Scientist: The target is a DUF4288 domain-containing protein from Pseudomonadota: MSMFIGVDILEYLASWASSKSKIFSGESLIVELSERLGDEVKAQYIEIEGNGLLSRATLWETGNLVLEAIDIESEQHAISEIYELRDHAQIDDKLNWWLSEIATYEKV

The starting antibody Fv is: VH: QITLKESGPTLVKPTQTLTLTCTVSGFSLLLFNVNWIRQPPGKALEWLGVIYSTGYTSYNAAFMSRLTITKDNSKNQVVLTMNNMDPVDTATYYCARFGYSKSGAYIEYWGQGTLVTVSS VL: DIQMTQSPSSLSASVGDRVTITCKASQDIEDNLAWYQQKPGKAPKLLIYDATTLQTGVPDRFSGSGYGTDFTFTISSLQPEDIATYFCQQYDDLPYTFGQGTKLEIK

This is the structural model for those sequences.
């Protein structure tokens, strides 16, 4: 059971967002970190608008992570990934990949 | 151009503390993680640990009792500290940066390596 | 820890030969496998990641295959500059672990 990944994982998401503050500013990305949501199983998300994409990373305290990016013009998914992760190292890996794809995205 | 460079080479006596500094260029420690890896002579590489852009760390359990990794983002420096060195710790030490795919984080860039000799 | 078993430990081949090296993981690592080249006195160089993806700037005579536990690295036509030690690395779970290496020599 992965039910003990909880609160520390959501704290990692917030720390990750904070650590990237320079790149968000330097890339002209509009970034929003949600409040923690849900009652029994909490979740939190980061939204990034920029580079022609509307992107979201949603993390549940169970370790479930959903990564999305939608091309605003074509309305097609550039990123659509679902993971079940167990620690902050795996979360960091996926978030860094997601951000890198957003930052280097080339419109079709 | 992405580069990583380890300080040294270093001669350390048994029981002493090793301190190595990795100086990075061409990328920001606010965005990328830095690993420490060593290679004993004639043996396989061993991953020691990583410091994340967030300041969090992960250590190989085999070394974590005597291993500390820290960084200074403004100086572009990552520092390895390893206590209680022993002759078996003689190796080339590398700092290295991840690349990322949707599958995971793989080591993409390596420093040139620095020899650490532990000898009385 | 995930153990990476590599074979053979050494290999002699002639220029133009097809060379094959294998890595076996002690558990399913999906495609979380990289291959490196290390020439004497030098740092490792990434050749292949995600088991099959060729790193930018790496000649296409190098290739990788496999998924799960069994992985293969191939040089389709050996060149003199390919003398090196080759090793695999898994990045599915911490600690990251490496194969012991295959020393490749020219006959």
């Amino acid at each position: 059971m992965s039910m003990f990944i909880g609160v520390d994982i959501l704290e990692y998401l917030a720390s990750w967002a904070s650590s990237k503050s320079k790149i968000f500013s330097g890339e002209s990305l509009i970034v929003e970190l949600s409040e923690r949501l849900g009652d029994e199983v909490k979740a939190q998300y980061i939204e990034i608008e920029g580079n022609g994409l509307l992107s979201r990373a949603t993390l549940w305290e169970t370790g479930n992570l959903v990564l999305e990016a939608i091309d605003i013009e074509s309305e097609q998914h550039a990123i659509s990934e679902i993971y079940e992760l167990r620690d902050h190292a795996q979360i960091d890996d996926k978030l860094n990949w997601w951000l890198s794809e957003i930052a280097t995205y080339e419109k079709v | 151009q992405i580069t990583l460079k380890e300080s040294g080479p270093t001669l350390v006596k048994p029981t002493q503390t090793l301190t190595l500094t990795c100086t990075v260029s061409g990328f920001s420690l606010l965005l990328f993680n830095v690993n420490w890896i060593r290679q004993p002579p004639g043996k396989a590489l061993e991953w020691l640990g990583v410091i994340y852009s967030t300041g969090y760390t992960s250590y190989n359990a085999a070394f974590m009792s005597r291993l500390t990794i820290t960084k200074d983002n403004s100086k572009n420096q990552v520092v390895l500290t390893m206590n209680n060195m022993d002759p078996v710790d003689t190796a080339t030490y590398y700092c290295a940066r991840f690349g990322y795919s949707k599958s995971g984080a793989y080591i993409e860039y390596w420093g040139q390596g620095t020899l650490v000799t532990v000898s009385s | 820890d995930i153990q990476m078993t590599q074979s053979p430990s050494s290999l002699s081949a002639s220029v133009g030969d097809r060379v094959t090296i294998t890595c076996k993981a002690s558990q399913d690592i999906e495609d979380n496998l990289a291959w490196y080249q290390q020439k004497p006195g030098k740092a490792p160089k990434l050749l292949i990641y995600d088991a099959t993806t060729l790193q930018t700037g790496v000649p296409d005579r190098f290739s990788g295959s496999g998924y799960g536990t069994d992985f293969t690295f191939t040089i389709s036509s050996l060149q003199p500059e390919d003398i090196a030690t080759y090793f695999c690395q898994q990045y599915d779970d911490l600690p990251y672990t490496f194969g012991q290496g295959t020393k490749l020599e020219i006959k």

Where do they meet?

Colleague: At a mostly helical site, including target Y12, W16, K20 and much of E81 to W97. The heavy chain (HC) supplies most contacts, with help from the light chain (LC). Numbering runs sequentially along each chain. All structures and binding changes here are computed predictions, not observations.

Scientist: What does HC S103→K do in CDR-H3? The serine has a backbone hydrogen bond with target K94.

Colleague: It brings a large predicted loss, and the antibody cannot be placed reliably. Repulsion between the two lysines may be responsible.

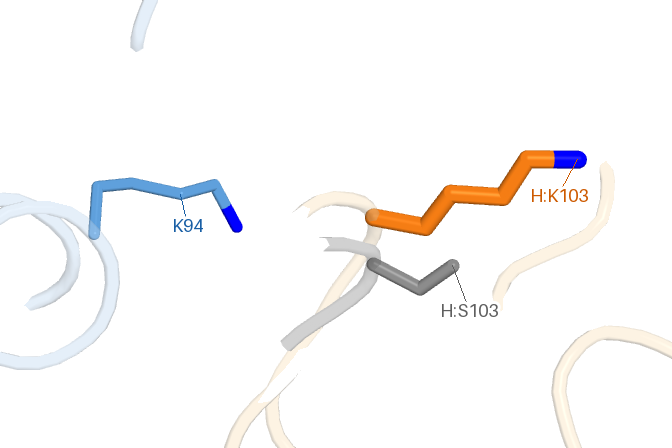
HC S103→K beside target K94, with the old side chain gray, the new one orange and target residues blue. Only one of the repeated predictions is pictured each time, with dashes for its possible hydrogen bonds; some don't hold up in repeat predictions, and the text doesn't count them.

Scientist: And HC Y52→K/S101→M? Y52, in CDR-H2, rests against target H88, A89 and D92, while S101, in CDR-H3, grazes target W97.

Colleague: This candidate underperforms badly in silico, leaving no dependable structure. Lost aromatic packing or crowding by methionine could explain it, but their effects cannot be separated.

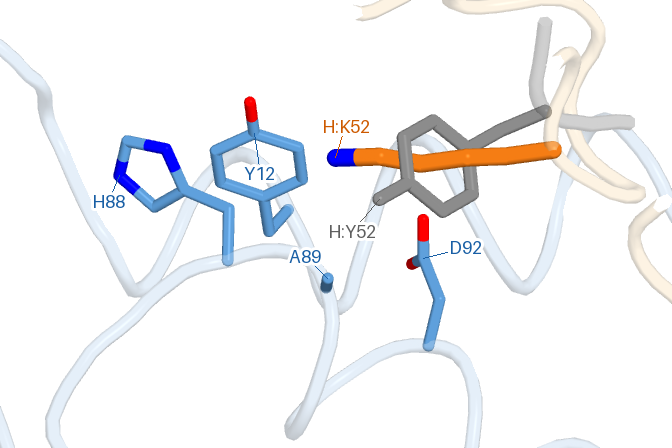
HC Y52→K with target H88, A89 and D92.

Scientist: What about HC T54→S in CDR-H2? The threonine hydrogen-bonds to target Y12 and nestles against Y12, S15 and W16.

Colleague: The calculation strongly disfavors it, and the binding geometry becomes uncertain. Serine keeps the hydroxyl, so the missing methyl probably matters for fitting this aromatic patch.

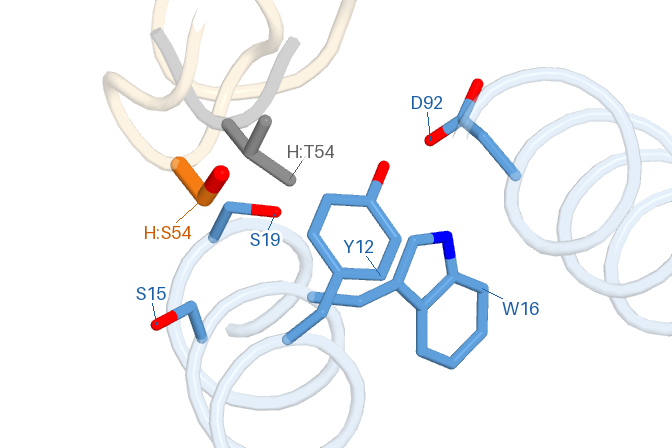
HC T54→S with target Y12, S15 and W16.

Scientist: Nearby, HC Y56 lies against target Y12 and H88. How does Y56→R fare?

Colleague: The modelled interaction gets much weaker, with no trustworthy arrangement. A flexible, charged side chain is presumably a poor replacement for a ring packed against other rings.

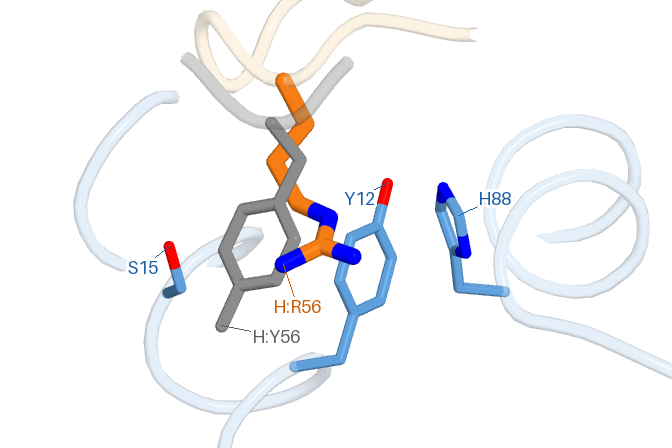
HC Y56→R beside target Y12 and H88.

Scientist: Consider HC S53→T/S101→R. S53, in CDR-H2, hydrogen-bonds to target K20, and S101 brushes target W97.

Colleague: The predicted effect is strongly negative. No clear complex emerges, so I can only suspect that added bulk or charge disturbs a loop, without assigning it to either substitution.

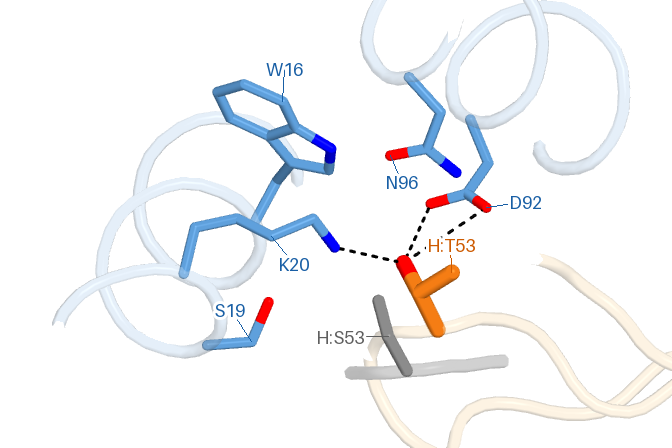
HC S53→T with target W16, S19 and K20.

Scientist: What of HC K102→F? This CDR-H3 lysine makes a salt bridge with target E81, backbone hydrogen bonds with Y83 and K94, and contact with W97.

Colleague: It is heavily disfavored by the calculation, and its placement is unresolved. Phenylalanine cannot pair with the target's glutamate, which likely removes an anchor for the loop.

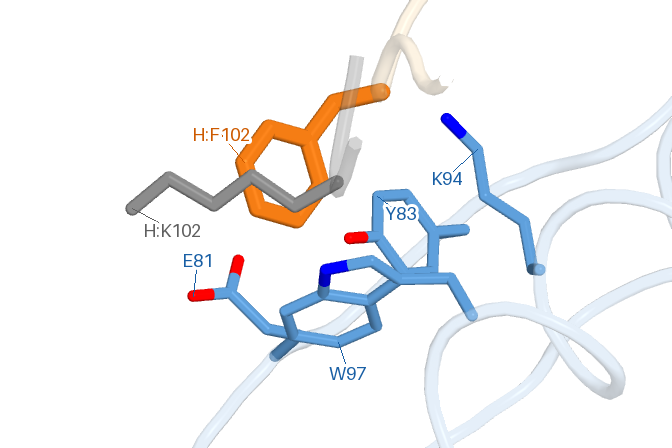
HC K102→F with target E81, Y83, K94 and W97.

Scientist: How about HC Y100→H/LC D93→Y? HC Y100, in CDR-H3, contacts target D93, N96 and W97, hydrogen-bonding to N96. LC D93, in CDR-L3, forms a salt bridge with target R86 but sits near the like-charged target D87.

Colleague: Predicted binding is essentially unchanged, so the starting design remains our reference. The histidine keeps only target W97, while the new tyrosine lies against target R86 and hydrogen-bonds to it. Elsewhere, hydrogen bonds shuffle: HC Y52 gains one to target A89's backbone, for instance, while HC N33 loses its bond to target D92. Gains and losses may cancel.

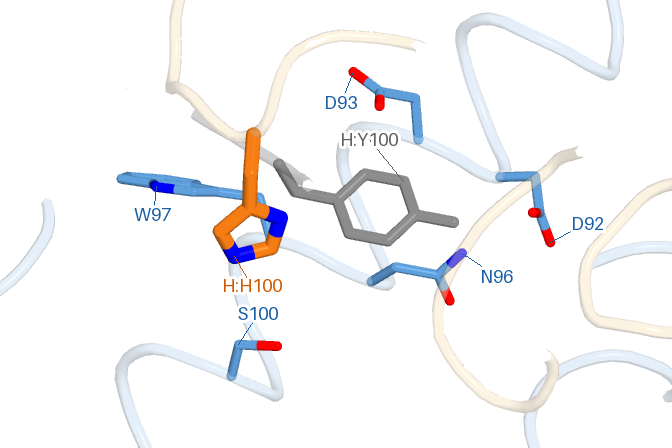
HC Y100→H with target D93, N96 and W97.

Scientist: And HC Y100→W, replacing that same tyrosine against target D93, N96 and W97?

Colleague: A large predicted loss follows, without a credible bound structure. Tryptophan lacks the hydroxyl and may be too bulky here.

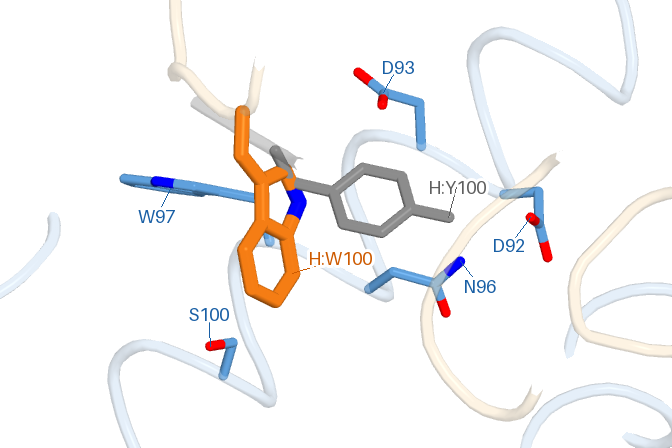
HC Y100→W with target D93, N96 and W97.

Scientist: What happens with HC S53→T/F98→N? S53 bonds to target K20, whereas F98, in CDR-H3, has no lasting target contact.

Colleague: This candidate outperforms the reference in silico and takes its place. HC T53 keeps the bond and N98 still has no stable partner on the target. Hydrogen bonds from HC L31 to target K20 and HC S58 to target H88 disappear. The contacts don't explain the gain, and neither substitution can claim it alone.

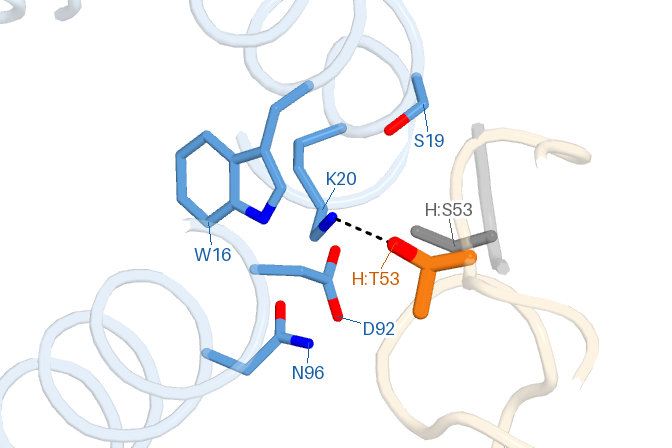
HC S53→T near target W16, S19 and K20.

Scientist: From there, what does HC S101→T do, where serine just reaches target W97?

Colleague: The modelled interaction gets far weaker, and no reliable docking remains. Perhaps this part of the loop has no room for even an extra methyl.

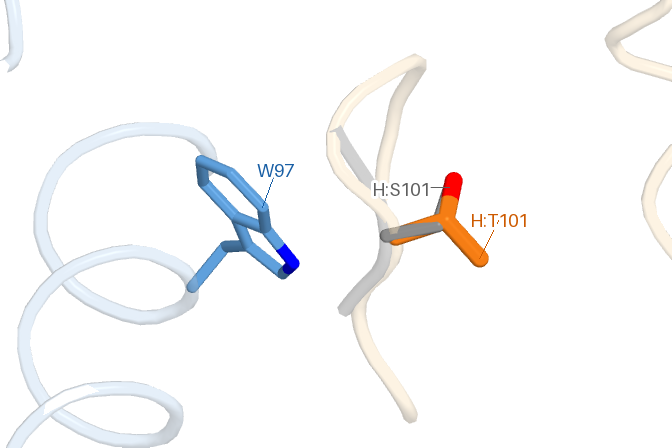
HC S101→T beside target W97.

Scientist: And HC Y52→R, replacing the ring against target H88, A89 and D92?

Colleague: That gives a predicted gain and is carried forward. Arginine stays against target A89 and D92 and adds a salt bridge to D92, so charge pairing is the likely benefit. Lysine offered the same charge earlier, but it is shorter, lacks arginine's flat guanidinium group and came with HC S101→M, any of which could explain the difference.

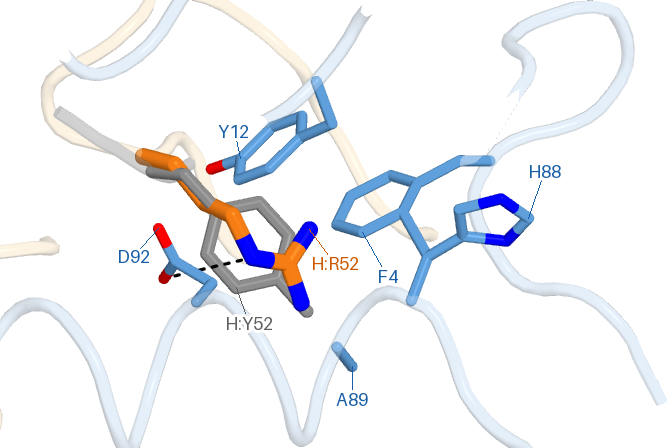
HC Y52→R with target H88, A89 and D92.

Scientist: What about HC Y100→H by itself? The tyrosine now leans on target N96 and W97, still hydrogen-bonding to N96.

Colleague: It underperforms by a wide margin in silico. Histidine only skims target W97. Despite some new contacts elsewhere, HC K102 and S103 lose backbone bonds to target Y83 and K94 respectively, and HC A105 leaves target D93. Tyrosine seems to brace CDR-H3. The earlier neutral result may reflect compensation by LC D93→Y or the different reference.

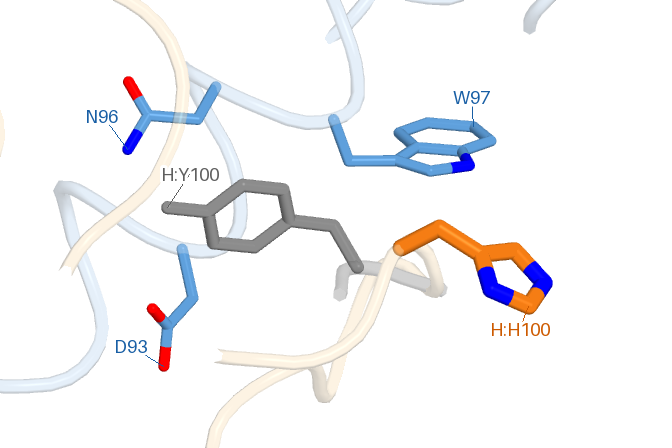
HC Y100→H near target D93, N96 and W97.

Scientist: In CDR-H2, HC S58 now makes only glancing contact with target M3. How does S58→D do?

Colleague: The predicted effect is positive, making this the new reference. Aspartate restores a hydrogen bond to target H88, and salt bridges appear from HC R52 to target D93 and from LC D92 to target R86. The carboxylate probably suits the histidine and may help align the surrounding charges.

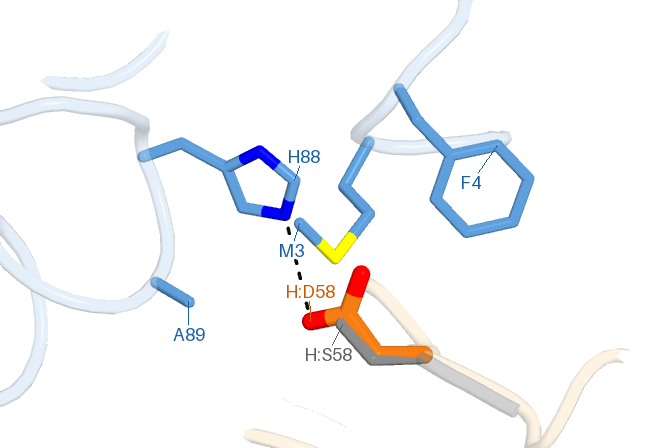
HC S58→D with target M3, H88 and A89.

Scientist: And HC D58→W, at the aspartate bonded to target H88?

Colleague: The calculation sharply disfavors it. Tryptophan finds no persistent target contact, and HC R52 loses its salt bridge to target D92. A small polar residue appears to fit better.

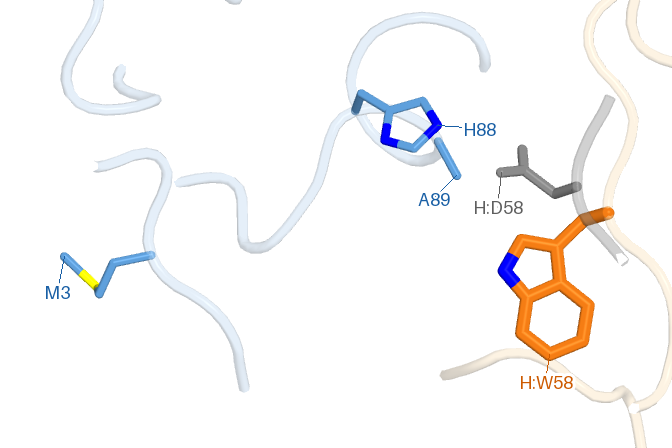
HC D58→W with target M3, H88 and A89.

Scientist: What does HC S101→R do alone, at the serine lightly touching target W97?

Colleague: The predicted loss is large, with no convincing binding mode. Arginine could therefore account for the earlier HC S53→T/S101→R loss. Every candidate enlarging this serine fares poorly, suggesting a constraint on space or loop shape.

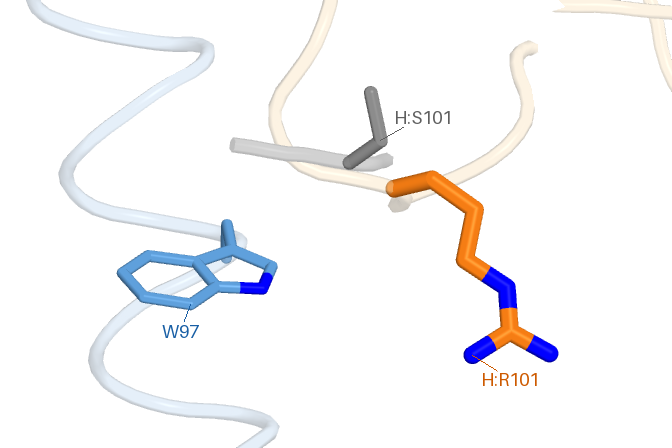
HC S101→R beside target W97.

Scientist: Which design is best overall?

Colleague: The one carrying HC Y52→R/S53→T/S58→D/F98→N, with LC unchanged, which far outperforms the start in silico: VH: QITLKESGPTLVKPTQTLTLTCTVSGFSLLLFNVNWIRQPPGKALEWLGVIRTTGYTDYNAAFMSRLTITKDNSKNQVVLTMNNMDPVDTATYYCARNGYSKSGAYIEYWGQGTLVTVSS VL: DIQMTQSPSSLSASVGDRVTITCKASQDIEDNLAWYQQKPGKAPKLLIYDATTLQTGVPDRFSGSGYGTDFTFTISSLQPEDIATYFCQQYDDLPYTFGQGTKLEIK

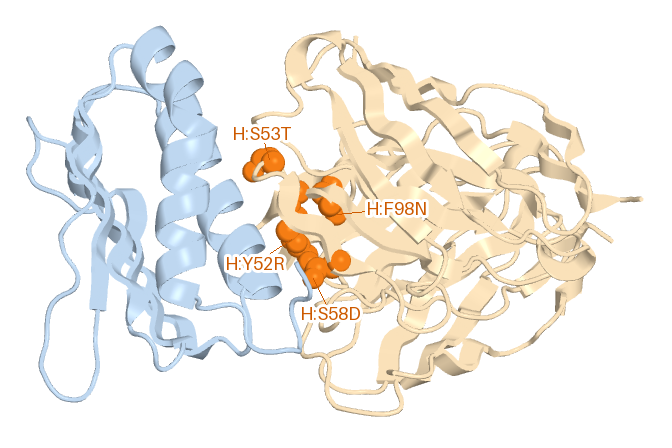
The final complex, with the target pale blue, the binder pale orange and side chains that differ from the start as orange spheres.

Scientist: So what does this target want from a binder?

Colleague: In CDR-H2, the predictions favor arginine at HC 52 for target D92 and D93, aspartate at HC 58 for target H88, and HC T54 and Y56 against the patch around target Y12. HC T53 bonds to target K20, though its support comes only jointly with HC N98.

In CDR-H3, they favor tyrosine at HC 100 against target N96 and W97, lysine at HC 102 for target E81, and small serines at HC 101 and 103. Acidic LC D92 and D93 pair with target R86.

They argue against enlarging those serines, putting tryptophan at HC 58 or 100, or giving up the methyl of HC T54, the ring of HC Y56 or the charge of HC K102.